# Mutating a nanobody against a DUF1902 protein

The target, a DUF1902 domain-containing protein from Nitrobacteraceae: MSPLVIRVDYDEEAGVWVAQSDQIPLVTEADTFEILYRKMPDLIQDVLADNGDPRAGADVPFELITQSNAKPRFRVA

The starting nanobody: QVQLVESGGGLVQAGASLRLSCAASGSGVNARYAILGWYRQAPGKQRELVAAIYTGNGYTNYADSVKGRFTISRDRAKNMVYLQMNSLKPEDTAVYYCNFMYSEGSRAYYSWGQGTQVTVSS

The site combined exposed strands, the loop carrying target Asp22 and Pro25, and a helix bearing Asp46 and Asp50. It offered hydrophobic patches bordered by acidic side chains. Residues are numbered sequentially along each chain, not by an antibody scheme.

All structures and changes in binding described here were computed, not measured. Each mutant was built from and compared with the current lead, initially the starting nanobody.

## CDR3 and CDR1 around the central strand

Met101Asp, in CDR3, scored far below the current lead in the prediction. Methionine had rested against target Leu26, and the mutant could not be placed reliably. Burying a carboxylate beside a hydrophobic side chain was probably costly.

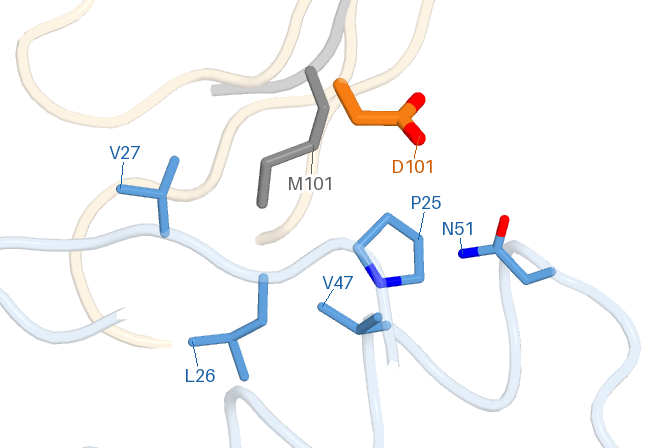
Met101Asp overlaid on the earlier pose near target Pro25, Leu26 and Val27, with the old side chain gray, the new one orange and target residues blue. The close-ups each come from a single predicted structure, whose polar contacts are dashed; the description keeps to bonds found in a majority of the models.

Tyr110Asn, also in CDR3, came out behind in the prediction. Tyrosine had lain against target Pro25, Asp50 and Asn51, hydrogen-bonding to Asn51 and the Pro25 backbone. The shorter asparagine only grazed Asp50 and Asn51, and new packing between binder Met101 and target Pro25 apparently did not compensate.

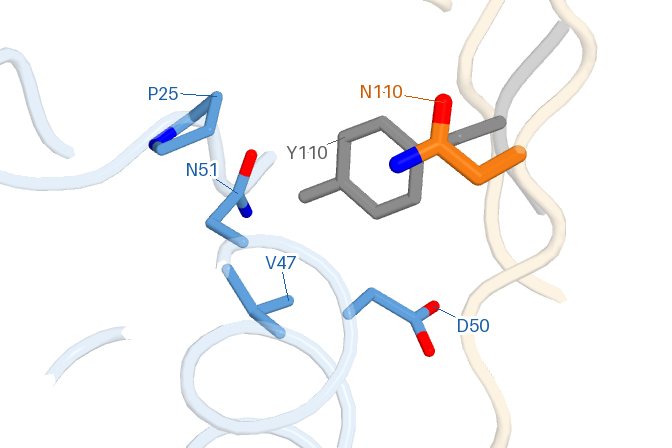
Tyr110Asn beside target Pro25, Asp50 and Asn51.

Ser103Thr was computed to be unfavorable. This CDR3 residue kept its hydrogen bonds to target Thr28 and the Val27 backbone, and added packing against Thr28 and Leu43. However, binder Ala108 and Tyr110 lost their bonds to target Asp46 and Asn51, respectively. The extra methyl group may have nudged the loop.

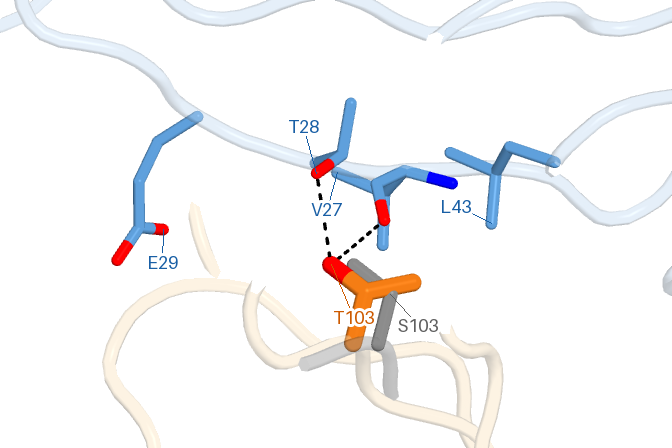
Ser103Thr with target Val27, Thr28 and Leu43.

Ile35Leu, in CDR1, fell far behind in the prediction. Isoleucine had fitted against target Pro25, Leu26 and Val27, whereas leucine yielded no dependable model of the complex. Since the two are isomers, shape likely mattered as well as hydrophobicity.

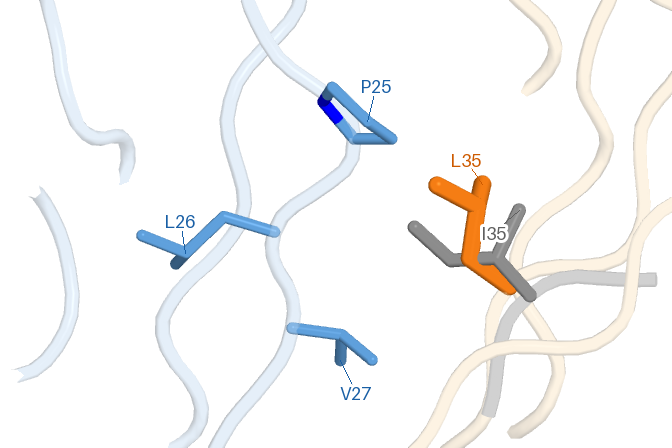
Ile35Leu next to target Pro25, Leu26 and Val27.

Tyr110Arg scored below the current lead in the model. Arginine gave up the tyrosine's contacts with target Pro25 and Asn51 and formed salt bridges with Asp46 and Asp50. The nanobody shifted, gaining framework contacts while binder Tyr33 left target Val16 and Glu29, and binder Tyr54 left target Gln20. Matching the helix's charge seemed to cost packing elsewhere.

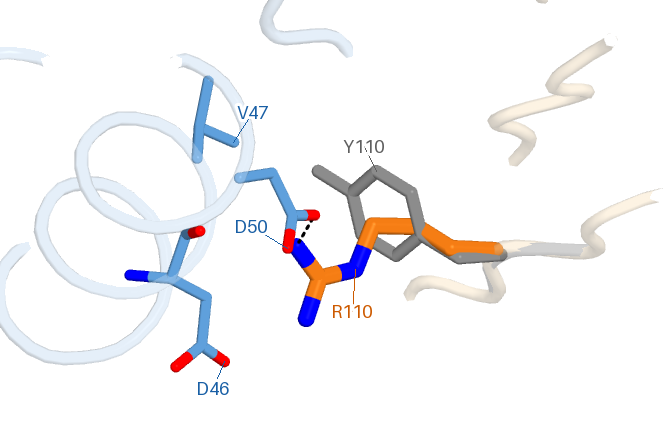
Tyr110Arg near target Asp46 and Asp50, with the old binder overlaid on the new pose.

## CDR2 and the acidic borders

For Tyr59Leu, in CDR2, the computed effect was unfavorable. Tyrosine had both packed against and hydrogen-bonded to target Asp22, while leucine, with no hydroxyl, merely brushed Gln20. Binder Arg107 also lost its salt bridge to target Asp46, although binder Tyr110 gained contact with target Val47.

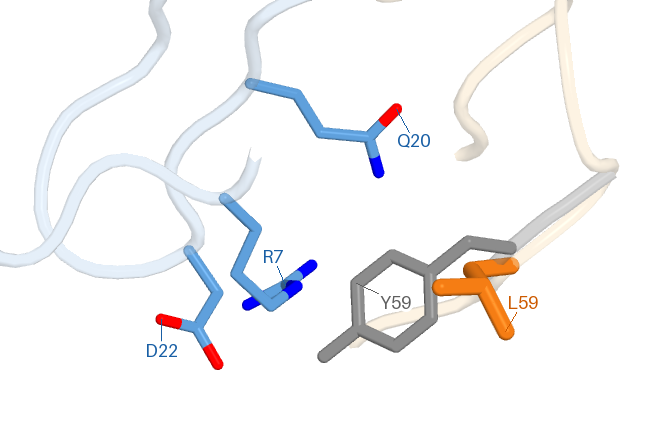
Tyr59Leu near target Gln20 and Asp22.

Tyr54Ser+Tyr59Arg+Tyr110Arg came out far behind in the prediction. It removed tyrosines that had engaged target Gln20 and Ser21, Asp22, and the Pro25 region, respectively. No trustworthy pose emerged, so the damage could not be assigned to any one mutation.

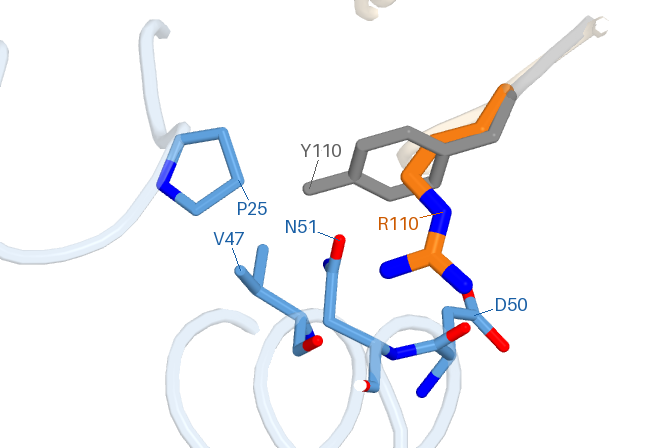
Tyr110Arg overlaid on the earlier pose near target Pro25, Asp50 and Asn51.

Arg32His+Tyr54Arg+Arg107Lys was computed to be strongly unfavorable. In CDR1, Arg32 had formed salt bridges with target Asp11 and Glu13, which a mostly neutral histidine would struggle to replace. The other mutations removed the ring beside target Gln20 and shortened the CDR3 partner of target Asp46. The mutant's placement was too uncertain to separate these effects.

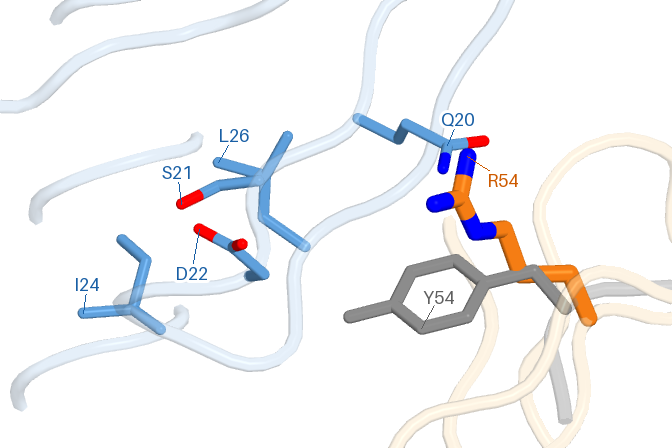
Tyr54Arg overlaid on the earlier pose near target Gln20, Ser21 and Asp22.

Tyr59Gly also scored below the current lead in the prediction. Glycine lost the hold on target Asp22, and the distant binder Arg32 lost its salt bridges, while binder Met101 picked up target Pro25. Together with the leucine result, this suggested that a long side chain with a polar tip suited position 59. The starting nanobody remained the current lead.

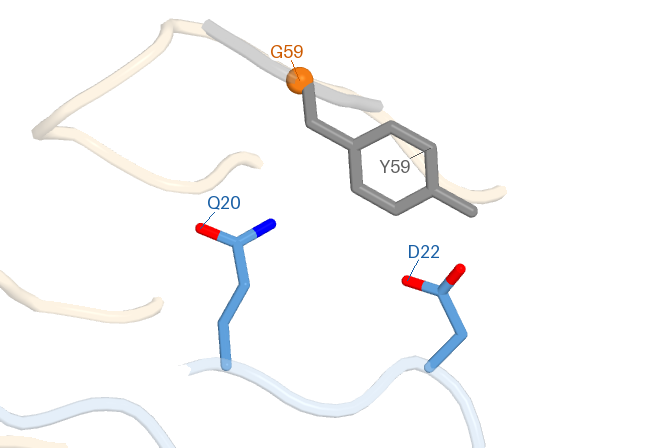
Tyr59Gly beside target Gln20 and Asp22.

## The loops across the strands and helix

Gly56Tyr+Ser103Thr+Tyr110Asn came out far ahead in the prediction and became the current lead. In CDR2, Gly56 had made no lasting contact, but tyrosine spread over target Asp9, Asp11 and Val18 and hydrogen-bonded to Asp9. Binder Thr103 again added packing on target Thr28 and Leu43. Binder Asn110 traded the tyrosine's contacts for a hydrogen bond to target Asp50, and framework Tyr39 bonded to target Asn51.

Both CDR3 mutations had been unfavorable alone, so Tyr56 was the likeliest source of the gain. It was never tested singly, however, and the mutations may have cooperated.

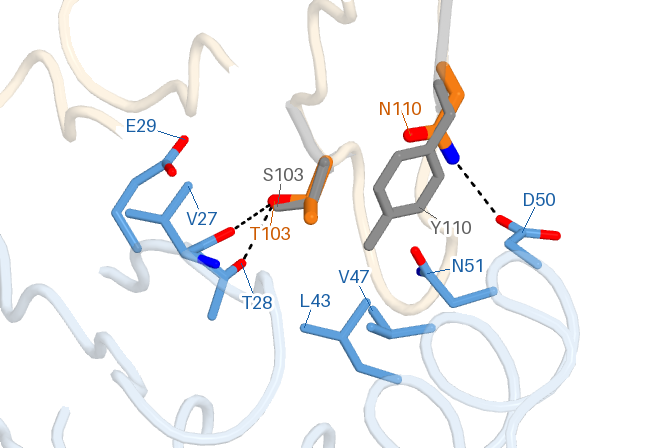
Ser103Thr and Tyr110Asn with target Thr28, Leu43, Asp50 and Asn51.

Ile35Ala+Tyr56Gly+Tyr59Asn scored far below this new lead in the model. Ala35 reached only target Pro25, Gly56 abandoned the patch around target Asp9, and Asn59 left target Asp22 to skim Gln20. CDR3 also lost hydrogen bonds to target Val27 and Asp46. Shrinking these side chains together probably removed more than the scattered new contacts restored.

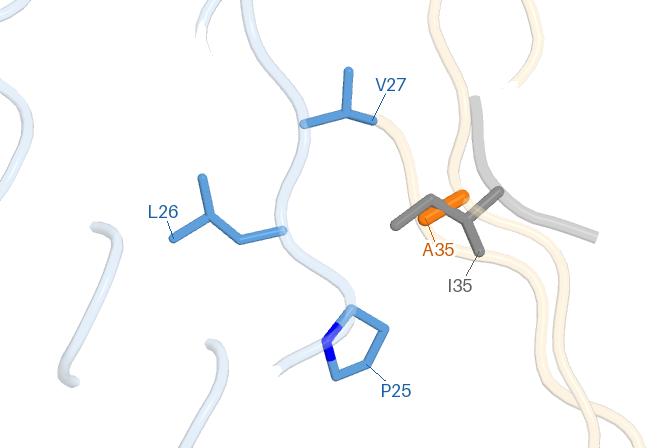
Ile35Ala beside target Pro25, Leu26 and Val27.

Arg32Lys+Tyr59Asn+Ser106Asp was computed to be unfavorable. Lys32 kept the salt bridge to target Asp11 but lost Glu13 and Ala14, and Asn59 no longer reached target Asp22. In CDR3, Asp106 touched the helix only lightly, as serine had, while bringing negative charge toward an acidic surface. Hydrogen bonds to target Gln20, Asp46 and Asn51 also disappeared, leaving several possible causes.

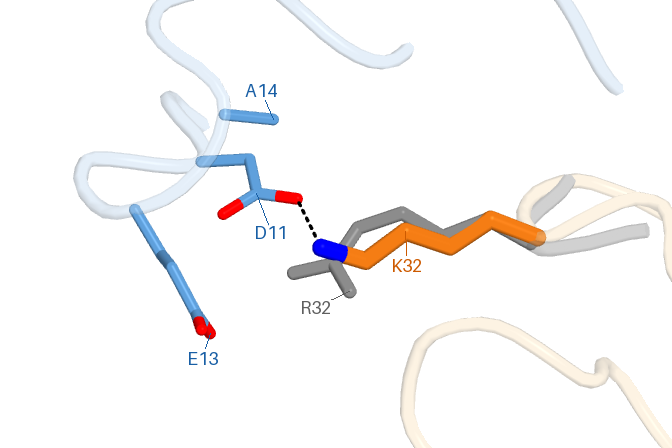
Arg32Lys near target Asp11, Glu13 and Ala14.

Ile35Val+Tyr56Pro+Gly105Met landed far behind in the prediction. Val35 sat against target Gln20 and Asp22 instead of the hydrophobic patch, and Pro56 retained only a glancing contact with target Asp11. In CDR3, Met105 lost the backbone hydrogen bond that glycine had made to target Lys39. Binder Thr103 and Ala108 also lost contacts, suggesting a broadly disturbed fit.

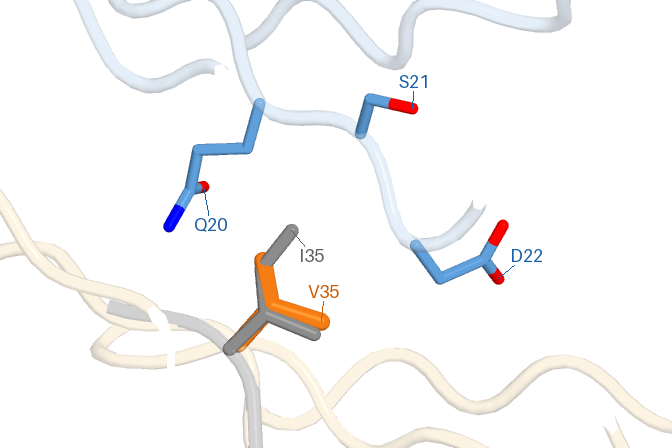
Ile35Val near target Gln20, Ser21 and Asp22, with the old binder overlaid on the new pose.

## Around target Gln20 and Leu26

Tyr54Arg alone was computed to be strongly unfavorable. Tyrosine had packed on target Gln20 and hydrogen-bonded to the Ser21 backbone. Arginine bonded to Gln20 and formed a salt bridge with Asp22, but it also approached target Arg7, and binder Tyr56 lost its packing on target Asp9. Repulsion and the disturbed neighbor plausibly outweighed the salt bridge.

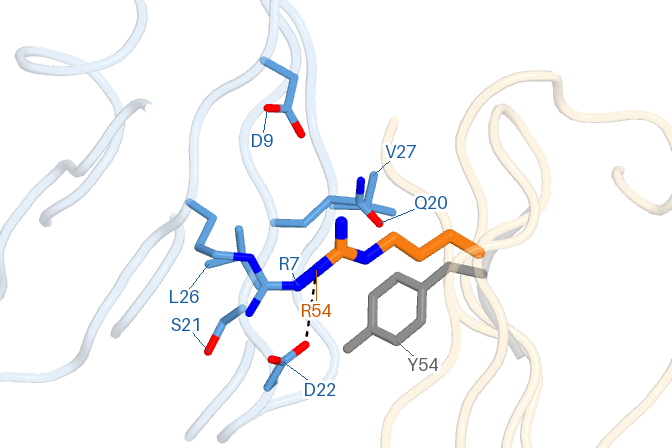
Tyr54Arg among target Arg7, Asp9, Gln20 and Asp22.

Tyr56Gly+Met101Phe+Thr103Ser scored far below the current lead in the prediction. It removed the ring covering target Asp9 and Val18, replaced the flexible partner of target Leu26 with a rigid one, and dropped the methyl group near target Leu43. With no reliable pose, their separate contributions remained unknown.

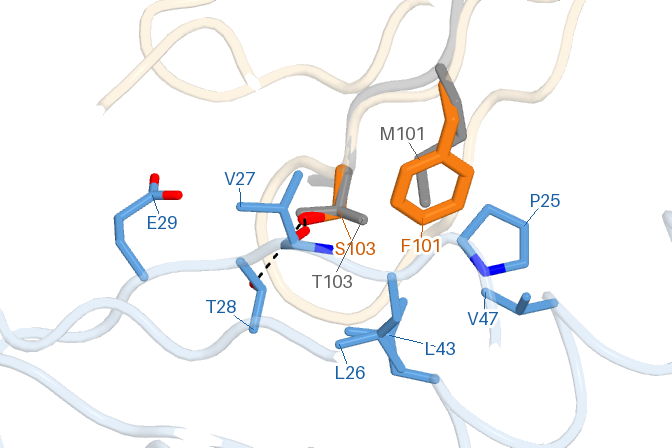
Thr103Ser and Met101Phe near target Leu26, Thr28 and Leu43.

Tyr54Ser alone scored above the current lead in the prediction and was kept. Serine replaced the ring's packing and its bond to the target Ser21 backbone with a hydrogen bond to Gln20. Binder Tyr33, Ala52 and Tyr59 gained packing on target Val27, Pro25 and Ser21, respectively, although binder Thr103 lost its bond to the Val27 backbone.

A small, neutral side chain may have let its neighbors settle closer. The same mutation had appeared in an unfavorable combination, but that mutant lacked Tyr56 and carried arginines at 59 and 110.

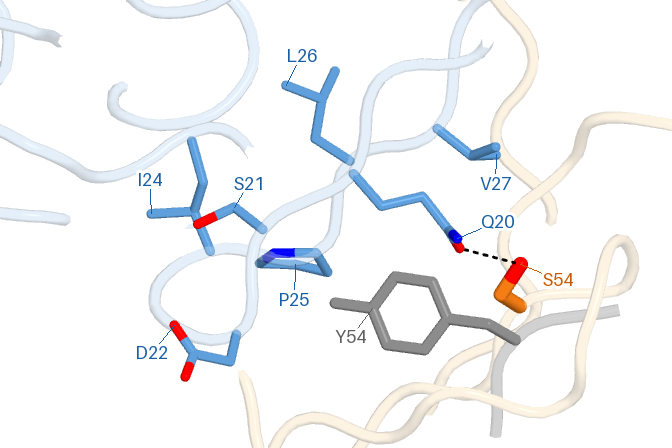
Tyr54Ser with target Gln20, Ser21, Pro25 and Val27.

## The whole interface

The best design carried Tyr54Ser+Gly56Tyr+Ser103Thr+Tyr110Asn. It scored far above the starting nanobody in the prediction, with a confidently modelled interface.

Its sequence: QVQLVESGGGLVQAGASLRLSCAASGSGVNARYAILGWYRQAPGKQRELVAAISTYNGYTNYADSVKGRFTISRDRAKNMVYLQMNSLKPEDTAVYYCNFMYTEGSRAYNSWGQGTQVTVSS

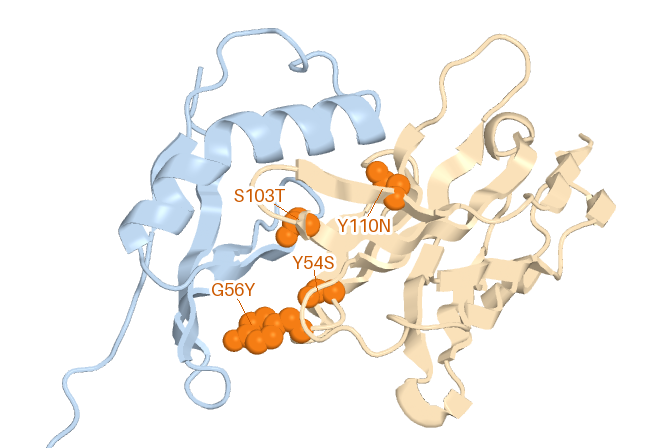
The final complex, with the target pale blue, the binder pale orange and side chains that differ from the start shown as orange spheres.

At the center, the predictions favored hydrophobic side chains of the original shape: binder Ile35 against target Pro25, Leu26 and Val27, and methionine rather than aspartate at binder position 101. Around this they favored tyrosines, with binder Tyr33 over target Val16 and Val18, Tyr56 at target Asp9, and Tyr59 at target Asp22. Position 54, in the presence of Tyr56, did best with a small polar residue facing target Gln20.

At the acidic borders, the favored design retained binder Arg32 for target Asp11 and Glu13, and Arg107 for target Asp42 and Asp46. Binder Gly105 and Ala108 held the helix through their backbones. Thr103 and Asn110 were supported only in combination with Tyr56.

The predictions argued against reshaping Ile35, putting charge against target Leu26, or shortening Tyr59. They also disfavored adding arginine at binder position 54 or 110, where new salt bridges came with lost packing elsewhere.